Side-chain swaps in a minibinder for a polyhydroxyalkanoic acid system protein

The starting design is a helical minibinder of 93 residues, set against the helices and strands of a polyhydroxyalkanoic acid system family protein from Bdellovibrionota. Every structure and binding effect described here is computed, not measured.

Target sequence, possibly one domain of the protein: MATYKRSIPIPGKTSAEIYDRISKAISKFQENDSGKFGKFDITTDAASKSVKLESSHVTADLQCMDGEVQLAGKLSFLASAFKSKIDSGINDWVAKAFQS

Starting design: NPSEGMTPEEAERIANRAARIFTRPQRREGDRFFGSPNAGLVVLLFEIPGLIVVIMILSSRRLQRMLLDPEAEEEVEEIFDSIFRIFLEEAED

Structure prediction before any mutation:
Amino acid sequence: MATYKRSIPIPGKTSAEIYDRISKAISKFQENDSGKFGKFDITTDAASKSVKLESSHVTADLQCMDGEVQLAGKLSFLASAFKSKIDSGINDWVAKAFQS
Amino acid sequence: NPSEGMTPEEAERIANRAARIFTRPQRREGDRFFGSPNAGLVVLLFEIPGLIVVIMILSSRRLQRMLLDPEAEEEVEEIFDSIFRIFLEEAED
Repeated sequence: MATYKRSIPIPGKTSAEIYDRISKAISKFQENDSGKFGKFDITTDAASKSVKLESSHVTADLQCMDGEVQLAGKLSFLASAFKSKIDSGINDWVAKAFQS
Repeated sequence: NPSEGMTPEEAERIANRAARIFTRPQRREGDRFFGSPNAGLVVLLFEIPGLIVVIMILSSRRLQRMLLDPEAEEEVEEIFDSIFRIFLEEAED
């Protein structure tokens, strides 16, 4: 398993505001997900303002904090390779988004 | 285990194809957020769908076969785009 860590600054938003947006998106995704492309567990905890993704290939914990989100997870080596290719496909956009 | 039996060559082809298809709508829609105070939230809302897509690909032989089939590209794009748009809507305000 490969370790995955990321801290994403979101200045000007509280942990509650960040969690509210993430939890709404997850709820909509789960309403629309038929499960036909496999099953995995997404759990949200409003008290701790955290989200957990669990499957055989990926575990990820997302912790909402004032002005920041901390992502920590473990990916199988195959999952890590896939994630790396996806990340490299958006890196240019991410770099531009923070430069203006 | 749907990812068992995937050769390294197949995995590379699937990953390259998935990355190209998945990032297409982010590039198209992401320009609206240049200079936004919500840029960090947008980055977060790209990361979560990215993790979901990785799990789906590795958990589904059907999706793996679709990613190897060039005639299924539009169907895969619709799947990935629908997920991305759910999360993008929460970044828009």

The binder's second helix lays nonpolar side chains across the target, while its Glu47 pairs with target Arg6 and Lys83. Helix 1 follows the target from Phe82 to Trp93, helix 3 meets the target loop bearing Phe37, and helix 4 covers target Ala25 and Phe29. Each step is built on and compared with the best design so far, called the reference.

Step 1. What verdict would you give S59Q+L63F for binding the target?

Result: Neutral; predicted binding is flat, and the start remains the reference. At the end of binder helix 2, Ser59 only grazes the target, whereas the longer Gln59 hydrogen-bonds to the backbone of target Lys39. In helix 3, Phe63 rests on target Phe37 as leucine did. The added bond brings no net gain in this pairing.

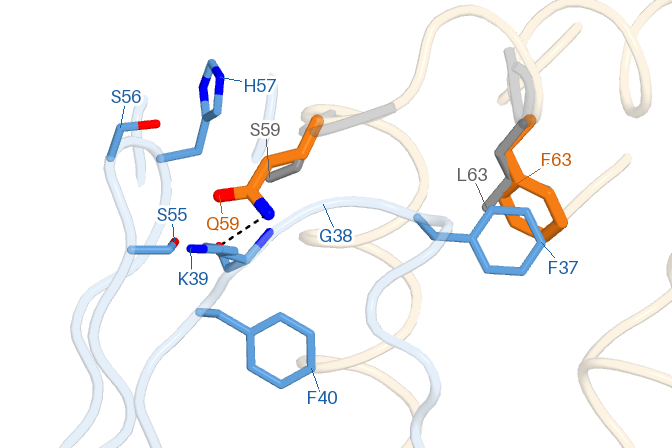
S59Q+L63F near target Phe37 and Lys39, with old side chains gray, new ones orange and target residues blue. The close-ups each come from a single predicted structure, whose polar contacts are dashed; a bond that most other predictions lack is treated as absent in the text.

Step 2. True or false: A15S+V43P strengthens binding to the target.

Result: False; modelled binding is essentially unchanged, and neither swap is kept. Ser15 in binder helix 1 retains alanine's contacts with target Phe82 and Lys85. In helix 2, Pro43 gives up valine's packing against target Val94 and Phe98 and scarcely reaches Ile8. New contacts nearby, including binder Phe34 with target Phe98, may compensate.

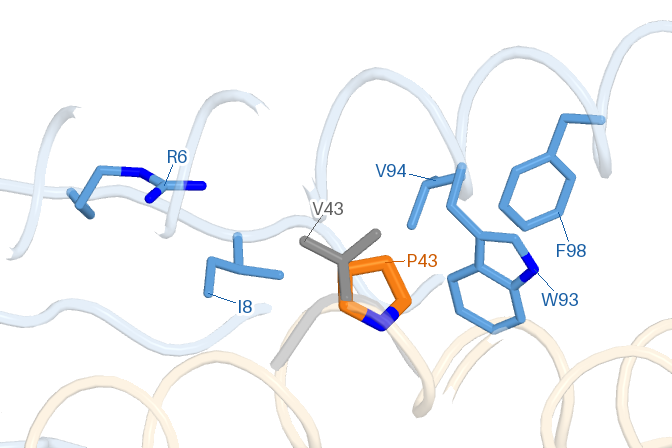
V43P beside target Ile8, Val94 and Phe98.

Step 3. Does M6E+L58K make the binder–target association less stable?

Result: No, predicted stability is about the same, so the reference stands. Glu6, in a binder loop, leans on target Leu78, which methionine only brushed. Lys58 in helix 2 loses leucine's contacts with target Ala79 and Phe82, but its backbone bonds to target His57. The gains and losses may cancel.

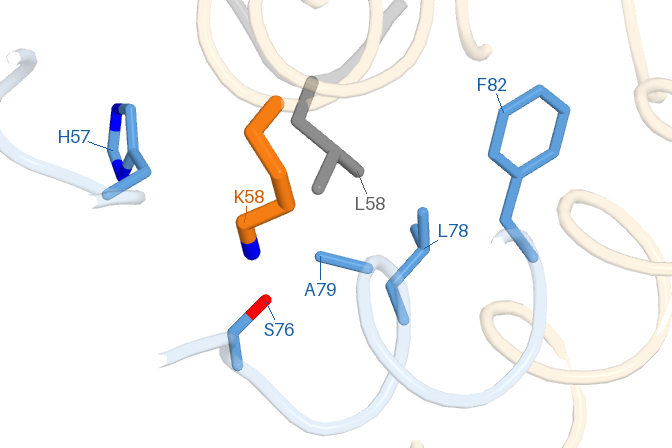
L58K among target His57, Leu78, Ala79 and Phe82.

Step 4. What verdict would you give A39L for binding?

Result: Neutral; computed binding holds level, and the reference is unchanged. At the start of binder helix 2, alanine touches target Ala97, and leucine also reaches Trp93 and Phe98. Binder Val43 meanwhile loses contact with target Val94, possibly offsetting the wider nonpolar coverage.

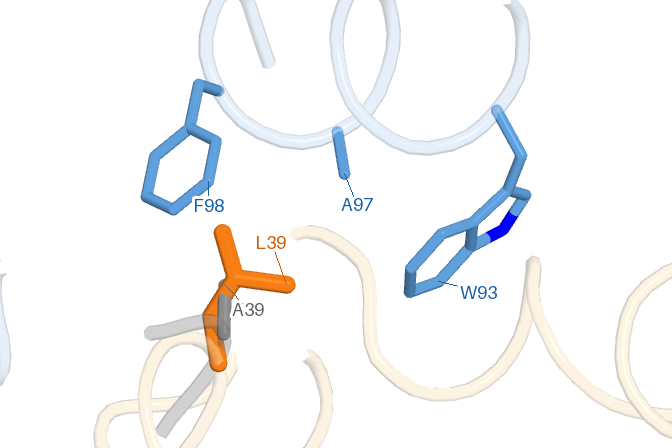
A39L beside target Trp93, Ala97 and Phe98.

Step 5. True or false: T23H+R62E strengthens binding.

Result: True, predicted binding improves, and this becomes the reference. In binder helix 1, Thr23 lay against target Gly89 and Ile90; His23 lies against Gly89 and Ile86 and hydrogen-bonds to the latter's backbone. In helix 3, Glu62 replaces a positive charge that sat near target Lys36. Either the bond or the relief of repulsion could explain the gain.

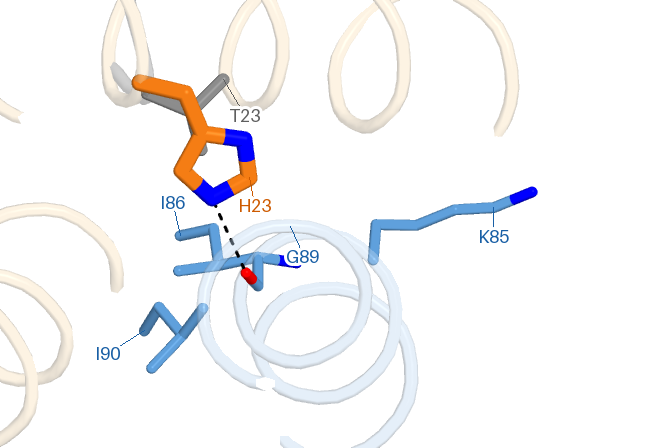
T23H with target Ile86, Gly89 and Ile90.

Step 6. Does R27S+F46L make the association less stable?

Result: Yes, the modelled association becomes less stable, and the pair is dropped. In binder helix 1, Arg27 has no lasting target contact in this reference, and serine only skims target Trp93. Leu46 in helix 2 meets target Ile90 and Trp93, just as phenylalanine did. An aromatic ring may fill that space better, but the contacts do not explain the loss.

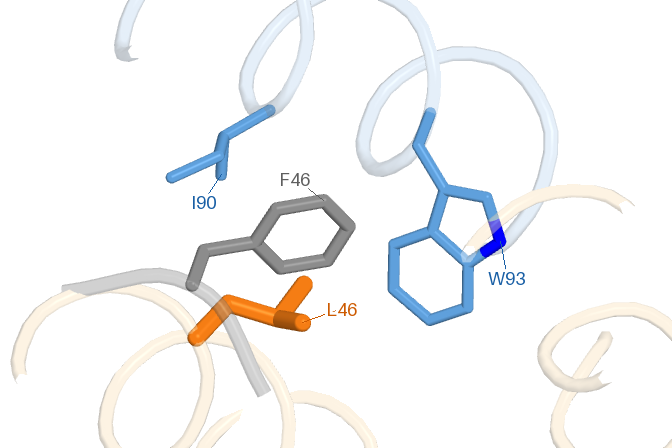
F46L next to target Ile90 and Trp93.

Step 7. How would you judge A15W+I52M for binding the target?

Result: Unfavourable; predicted binding goes down, and both swaps are discarded. Binder Trp15 adds target Ala81 to alanine's partners, Phe82 and Lys85. Met52 in helix 2 keeps isoleucine's contacts with target Phe29 and Phe40. Tryptophan's bulk or methionine's flexibility might carry a cost that these contacts do not reveal.

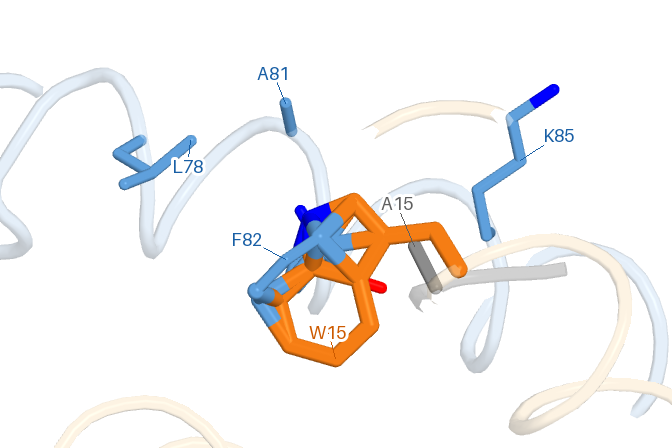
A15W near target Ala81, Phe82 and Lys85.

Step 8. True or false: V54I strengthens binding.

Result: False; computed binding is essentially unchanged, so valine stays. In binder helix 2, Ile54 keeps the contacts with target Ala79, Phe82 and Lys83 and extends to Ile86. The site appears to have room for the extra carbon without rewarding it.

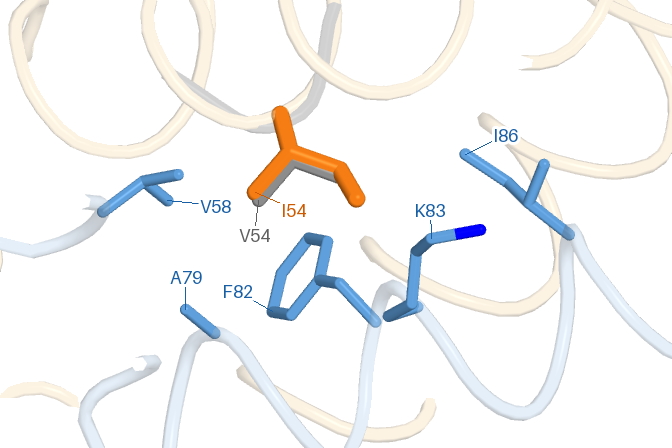
V54I among target Ala79, Phe82, Lys83 and Ile86.

Step 9. Does I86Y in the binder make the association less stable?

Result: Yes, predicted stability falls, and isoleucine is retained. In helix 4, tyrosine still meets target Lys28, Phe29 and Asn32 but loses Ala25. The salt bridge from binder Glu89 to target Lys28 also goes, although binder Glu62 gains one with target Lys36. The large ring may fit this helix-to-helix contact less well.

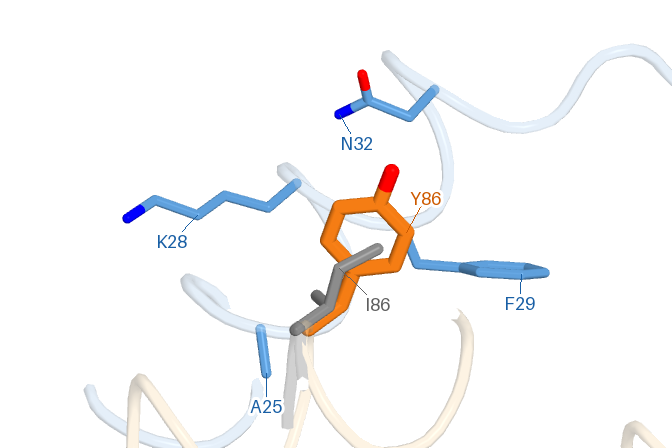
Binder I86Y facing target Ala25, Lys28, Phe29 and Asn32.

Step 10. What verdict would you give F46P+V54I?

Result: Unfavourable; modelled binding goes down, and the reference holds. Binder Pro46 loses phenylalanine's packing on target Trp93 and hardly reaches Ile90, while binder Ile54 again adds target Ile86. Since V54I alone was neutral, proline is the likely cause. It removes a broad nonpolar surface and lacks the backbone NH that would support helix 2.

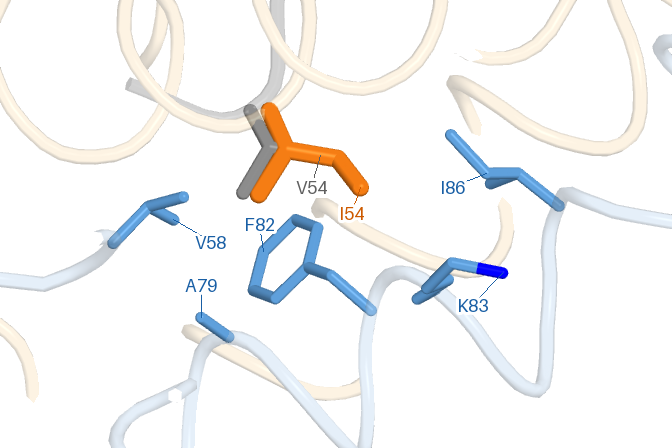
V54I, one swap of the pair, with target Phe82, Lys83 and Ile86.

Step 11. True or false: E47D+L58E strengthens binding.

Result: False; predicted binding gets weaker, and neither helix 2 swap is kept. Binder Asp47 preserves the salt bridges to target Arg6 and Lys83 but loses the longer glutamate's hydrogen bond to target Tyr4. Binder Glu58 bonds to target Ser76 and the Ala79 backbone, yet gives up leucine's contact with Phe82. Shorter reach at 47 or a charge among nonpolar neighbours at 58 could be responsible.

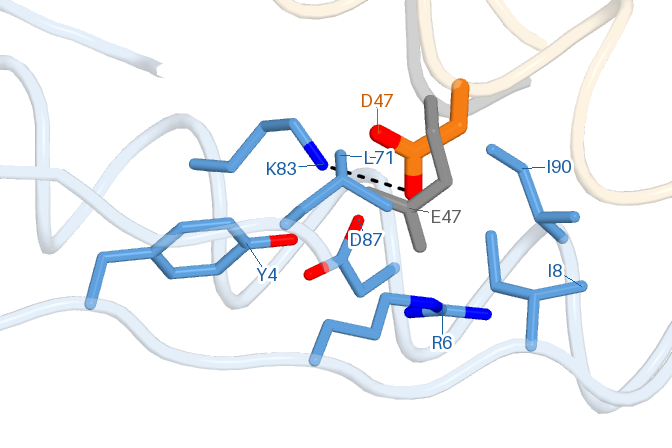
E47D with target Tyr4, Arg6, Lys83 and Asp87.

Step 12. Does A15D+F87W make the association less stable?

Result: Yes, it is predicted to be far less stable, and the pair is rejected. In the reference, binder Ala15 sits against target Phe82 and Lys85, and Phe87 in helix 4 against target Ala25, Ile26 and Phe29. The variant cannot be placed reliably, so its contacts are unknown. Burying a charge at 15 and overfilling the space at 87 are both plausible causes.

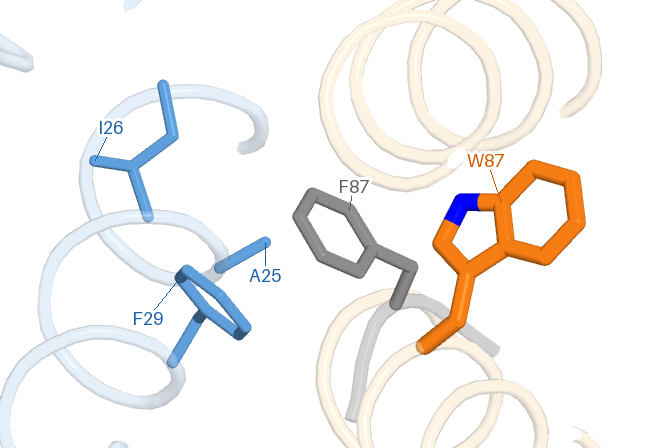
F87W laid onto the reference pose, near target Ala25, Ile26 and Phe29.

Step 13. What verdict would you give A19T+F22R for binding?

Result: Strongly unfavourable; computed binding drops sharply, and the reference stays. In binder helix 1, Ala19 nestled against target Lys85 and Ile86, which threonine only grazes. Binder Arg22 leaves phenylalanine's partner, target Ile86, for Trp93, and binder His23 loses its hydrogen bond. Together, the branched and charged replacements may unseat this stretch of helix.

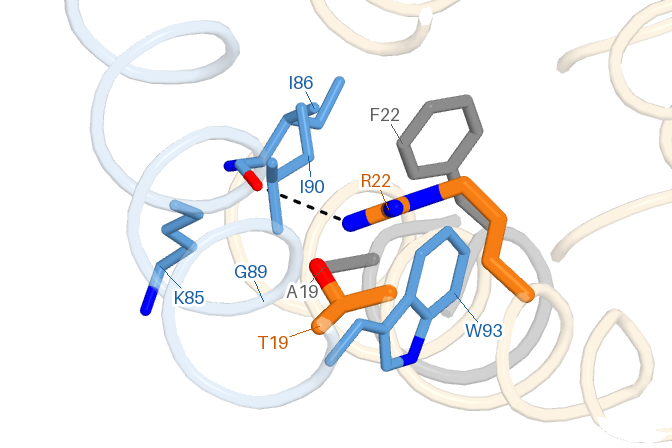
A19T+F22R along target Lys85, Ile86, Gly89 and Trp93.

Step 14. True or false: I48W strengthens binding to the target.

Result: False; modelled binding gets weaker, and the swap is dropped. Ile48 in binder helix 2 touches target Ile22 and Leu62. Tryptophan loses Ile22, keeps Leu62 and adds target Ile26, Val51, Leu53 and Leu71. Wider contact need not mean a better fit: the rigid ring may be too large for this nonpolar pocket.

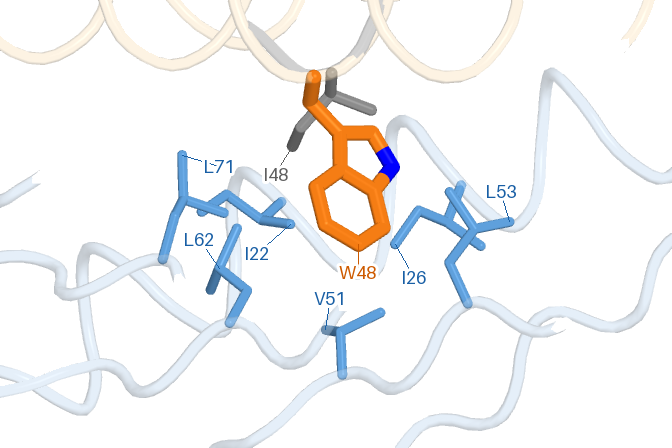
I48W among target Ile22, Ile26, Leu53, Leu62 and Leu71.

Step 15. Does E12D make the association less stable?

Result: No, predicted stability is about the same, and glutamate remains. Either acid at position 12 of binder helix 1 forms a salt bridge with target Lys85, which suggests that this pairing tolerates a shorter side chain.

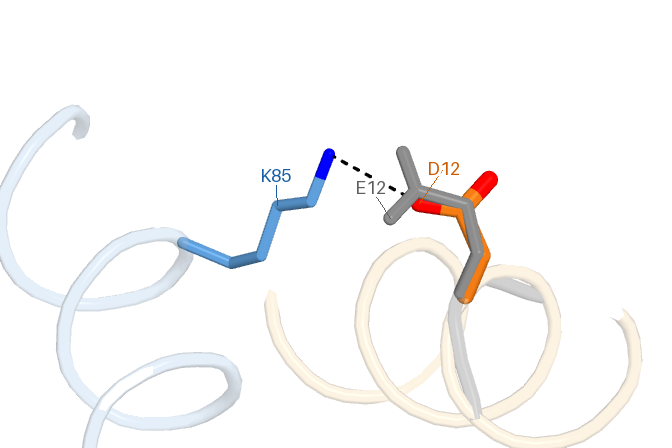
E12D beside target Lys85.

Step 16. How would you judge H23N+G30A for binding?

Result: Unfavourable; computed binding goes down, so both helix 1 swaps are left behind. Binder Asn23 keeps the bond to the backbone of target Ile86 but loses histidine's packing on that residue. Binder Ala30 gains packing and a backbone hydrogen bond with target Trp93, which glycine only brushed. The histidine ring may matter, though contacts also disappear from binder helices 2 and 4, and neither swap is tested alone.

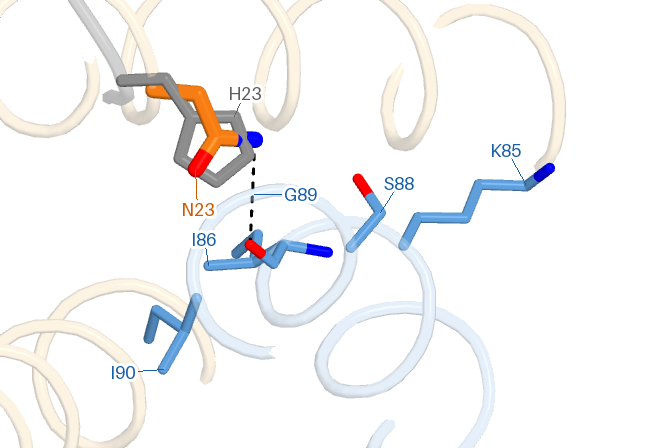
H23N near target Ile86 and Gly89.

Step 17. True or false: I48D strengthens binding.

Result: False; predicted binding gets far weaker, and isoleucine stays. No trustworthy bound arrangement emerges. Binder Ile48 faces target Ile22 and Leu62, where aspartate would probably shed its water without finding a countercharge. Taken with I48W, this suggests a pocket that selects for both nonpolar character and moderate size.

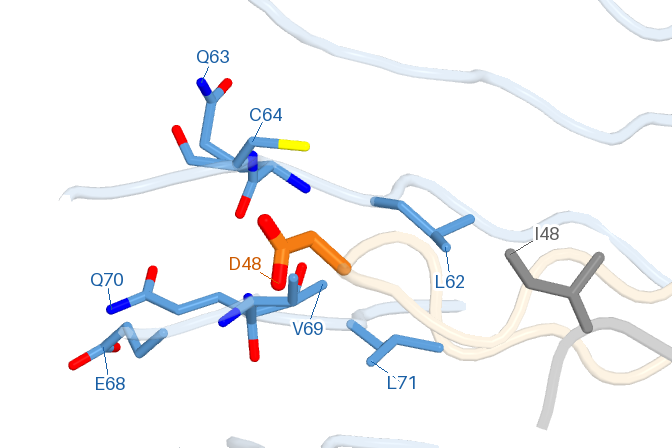
I48D laid onto the reference pose, near target Leu62, Val69 and Leu71.

Step 18. Does A39L, made on the current reference, make the association less stable?

Result: No, the modelled association becomes more stable, and this is the new reference. Binder Ala39 here touches target Phe98, and leucine adds Trp93 and Ala97. Elsewhere, binder Gln26 bonds to the backbone of target Gly89, and binder Glu62 pairs with target Lys36. The same swap was neutral in step 4 with the same leucine contacts, so its benefit may depend on having T23H+R62E in place.

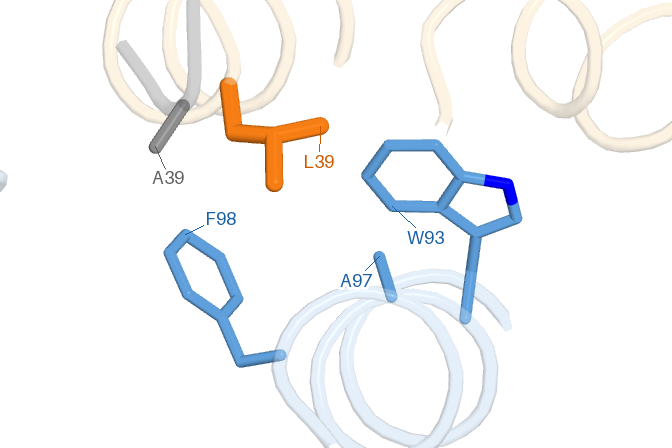
A39L with target Trp93, Ala97 and Phe98.

Step 19. What verdict would you give S59N+E92R for binding the target?

Result: Favourable; predicted binding goes up, and both swaps are carried forward. Binder Asn59 turns serine's glancing contact into a hydrogen bond with the backbone of target Lys39. In the binder's tail, Glu92 had no stable partner, whereas Arg92 bonds through its backbone to target Arg21. The salt bridge from binder Glu89 to target Lys28 is lost. Neither swap can take sole credit, especially as Gln59 made the same bond in step 1 without a net gain.

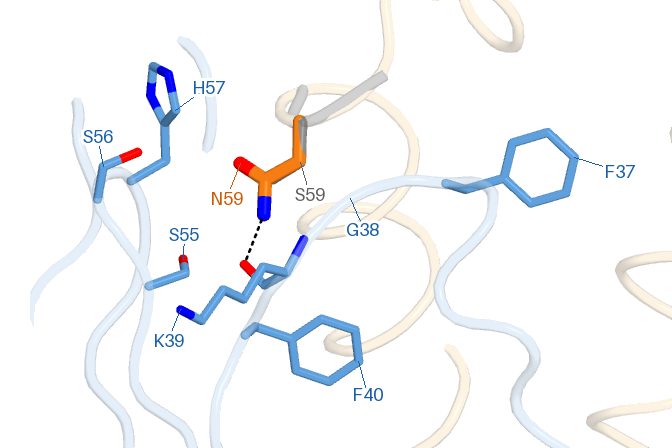
S59N beside target Phe37, Gly38 and Lys39.

The best design overall carries T23H+A39L+S59N+R62E+E92R. It is predicted to bind far better than the start, with a confidently modelled interface.

Final design: NPSEGMTPEEAERIANRAARIFHRPQRREGDRFFGSPNLGLVVLLFEIPGLIVVIMILNSRELQRMLLDPEAEEEVEEIFDSIFRIFLEEARD

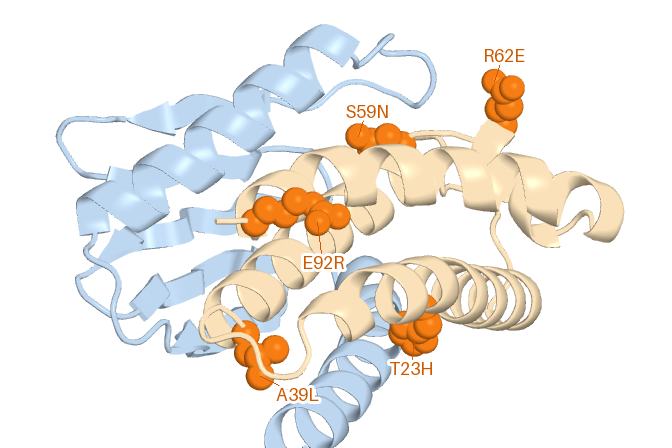
The final complex, with the target pale blue, the binder pale orange and side chains that differ from the start as orange spheres.

What does this target want from a binder?

The predictions favour a nonpolar face on binder helix 2, with a medium-sized side chain at 48 against target Ile22 and Leu62, and probably an aromatic ring at 46 against target Ile90 and Trp93. Leucine at binder 39, near target Ala97 and Phe98, helps when His23 and Glu62 are present. On the flanking helices, the predictions favour keeping binder Ile86 and, on the evidence of paired swaps only, small residues at 15 and 19 and phenylalanines at 22 and 87.

The favoured polar arrangement, also inferred from pairs, has binder His23 and Asn59 bonding to the target backbone, Glu47 reaching target Tyr4, Arg6 and Lys83, Glu62 facing target Lys36, and the Arg92 backbone meeting target Arg21. The predictions argue against charge in the nonpolar pocket, proline at binder 46, and oversized rings at binder 48 or 86. Extra contacts alone are a poor guide to predicted binding.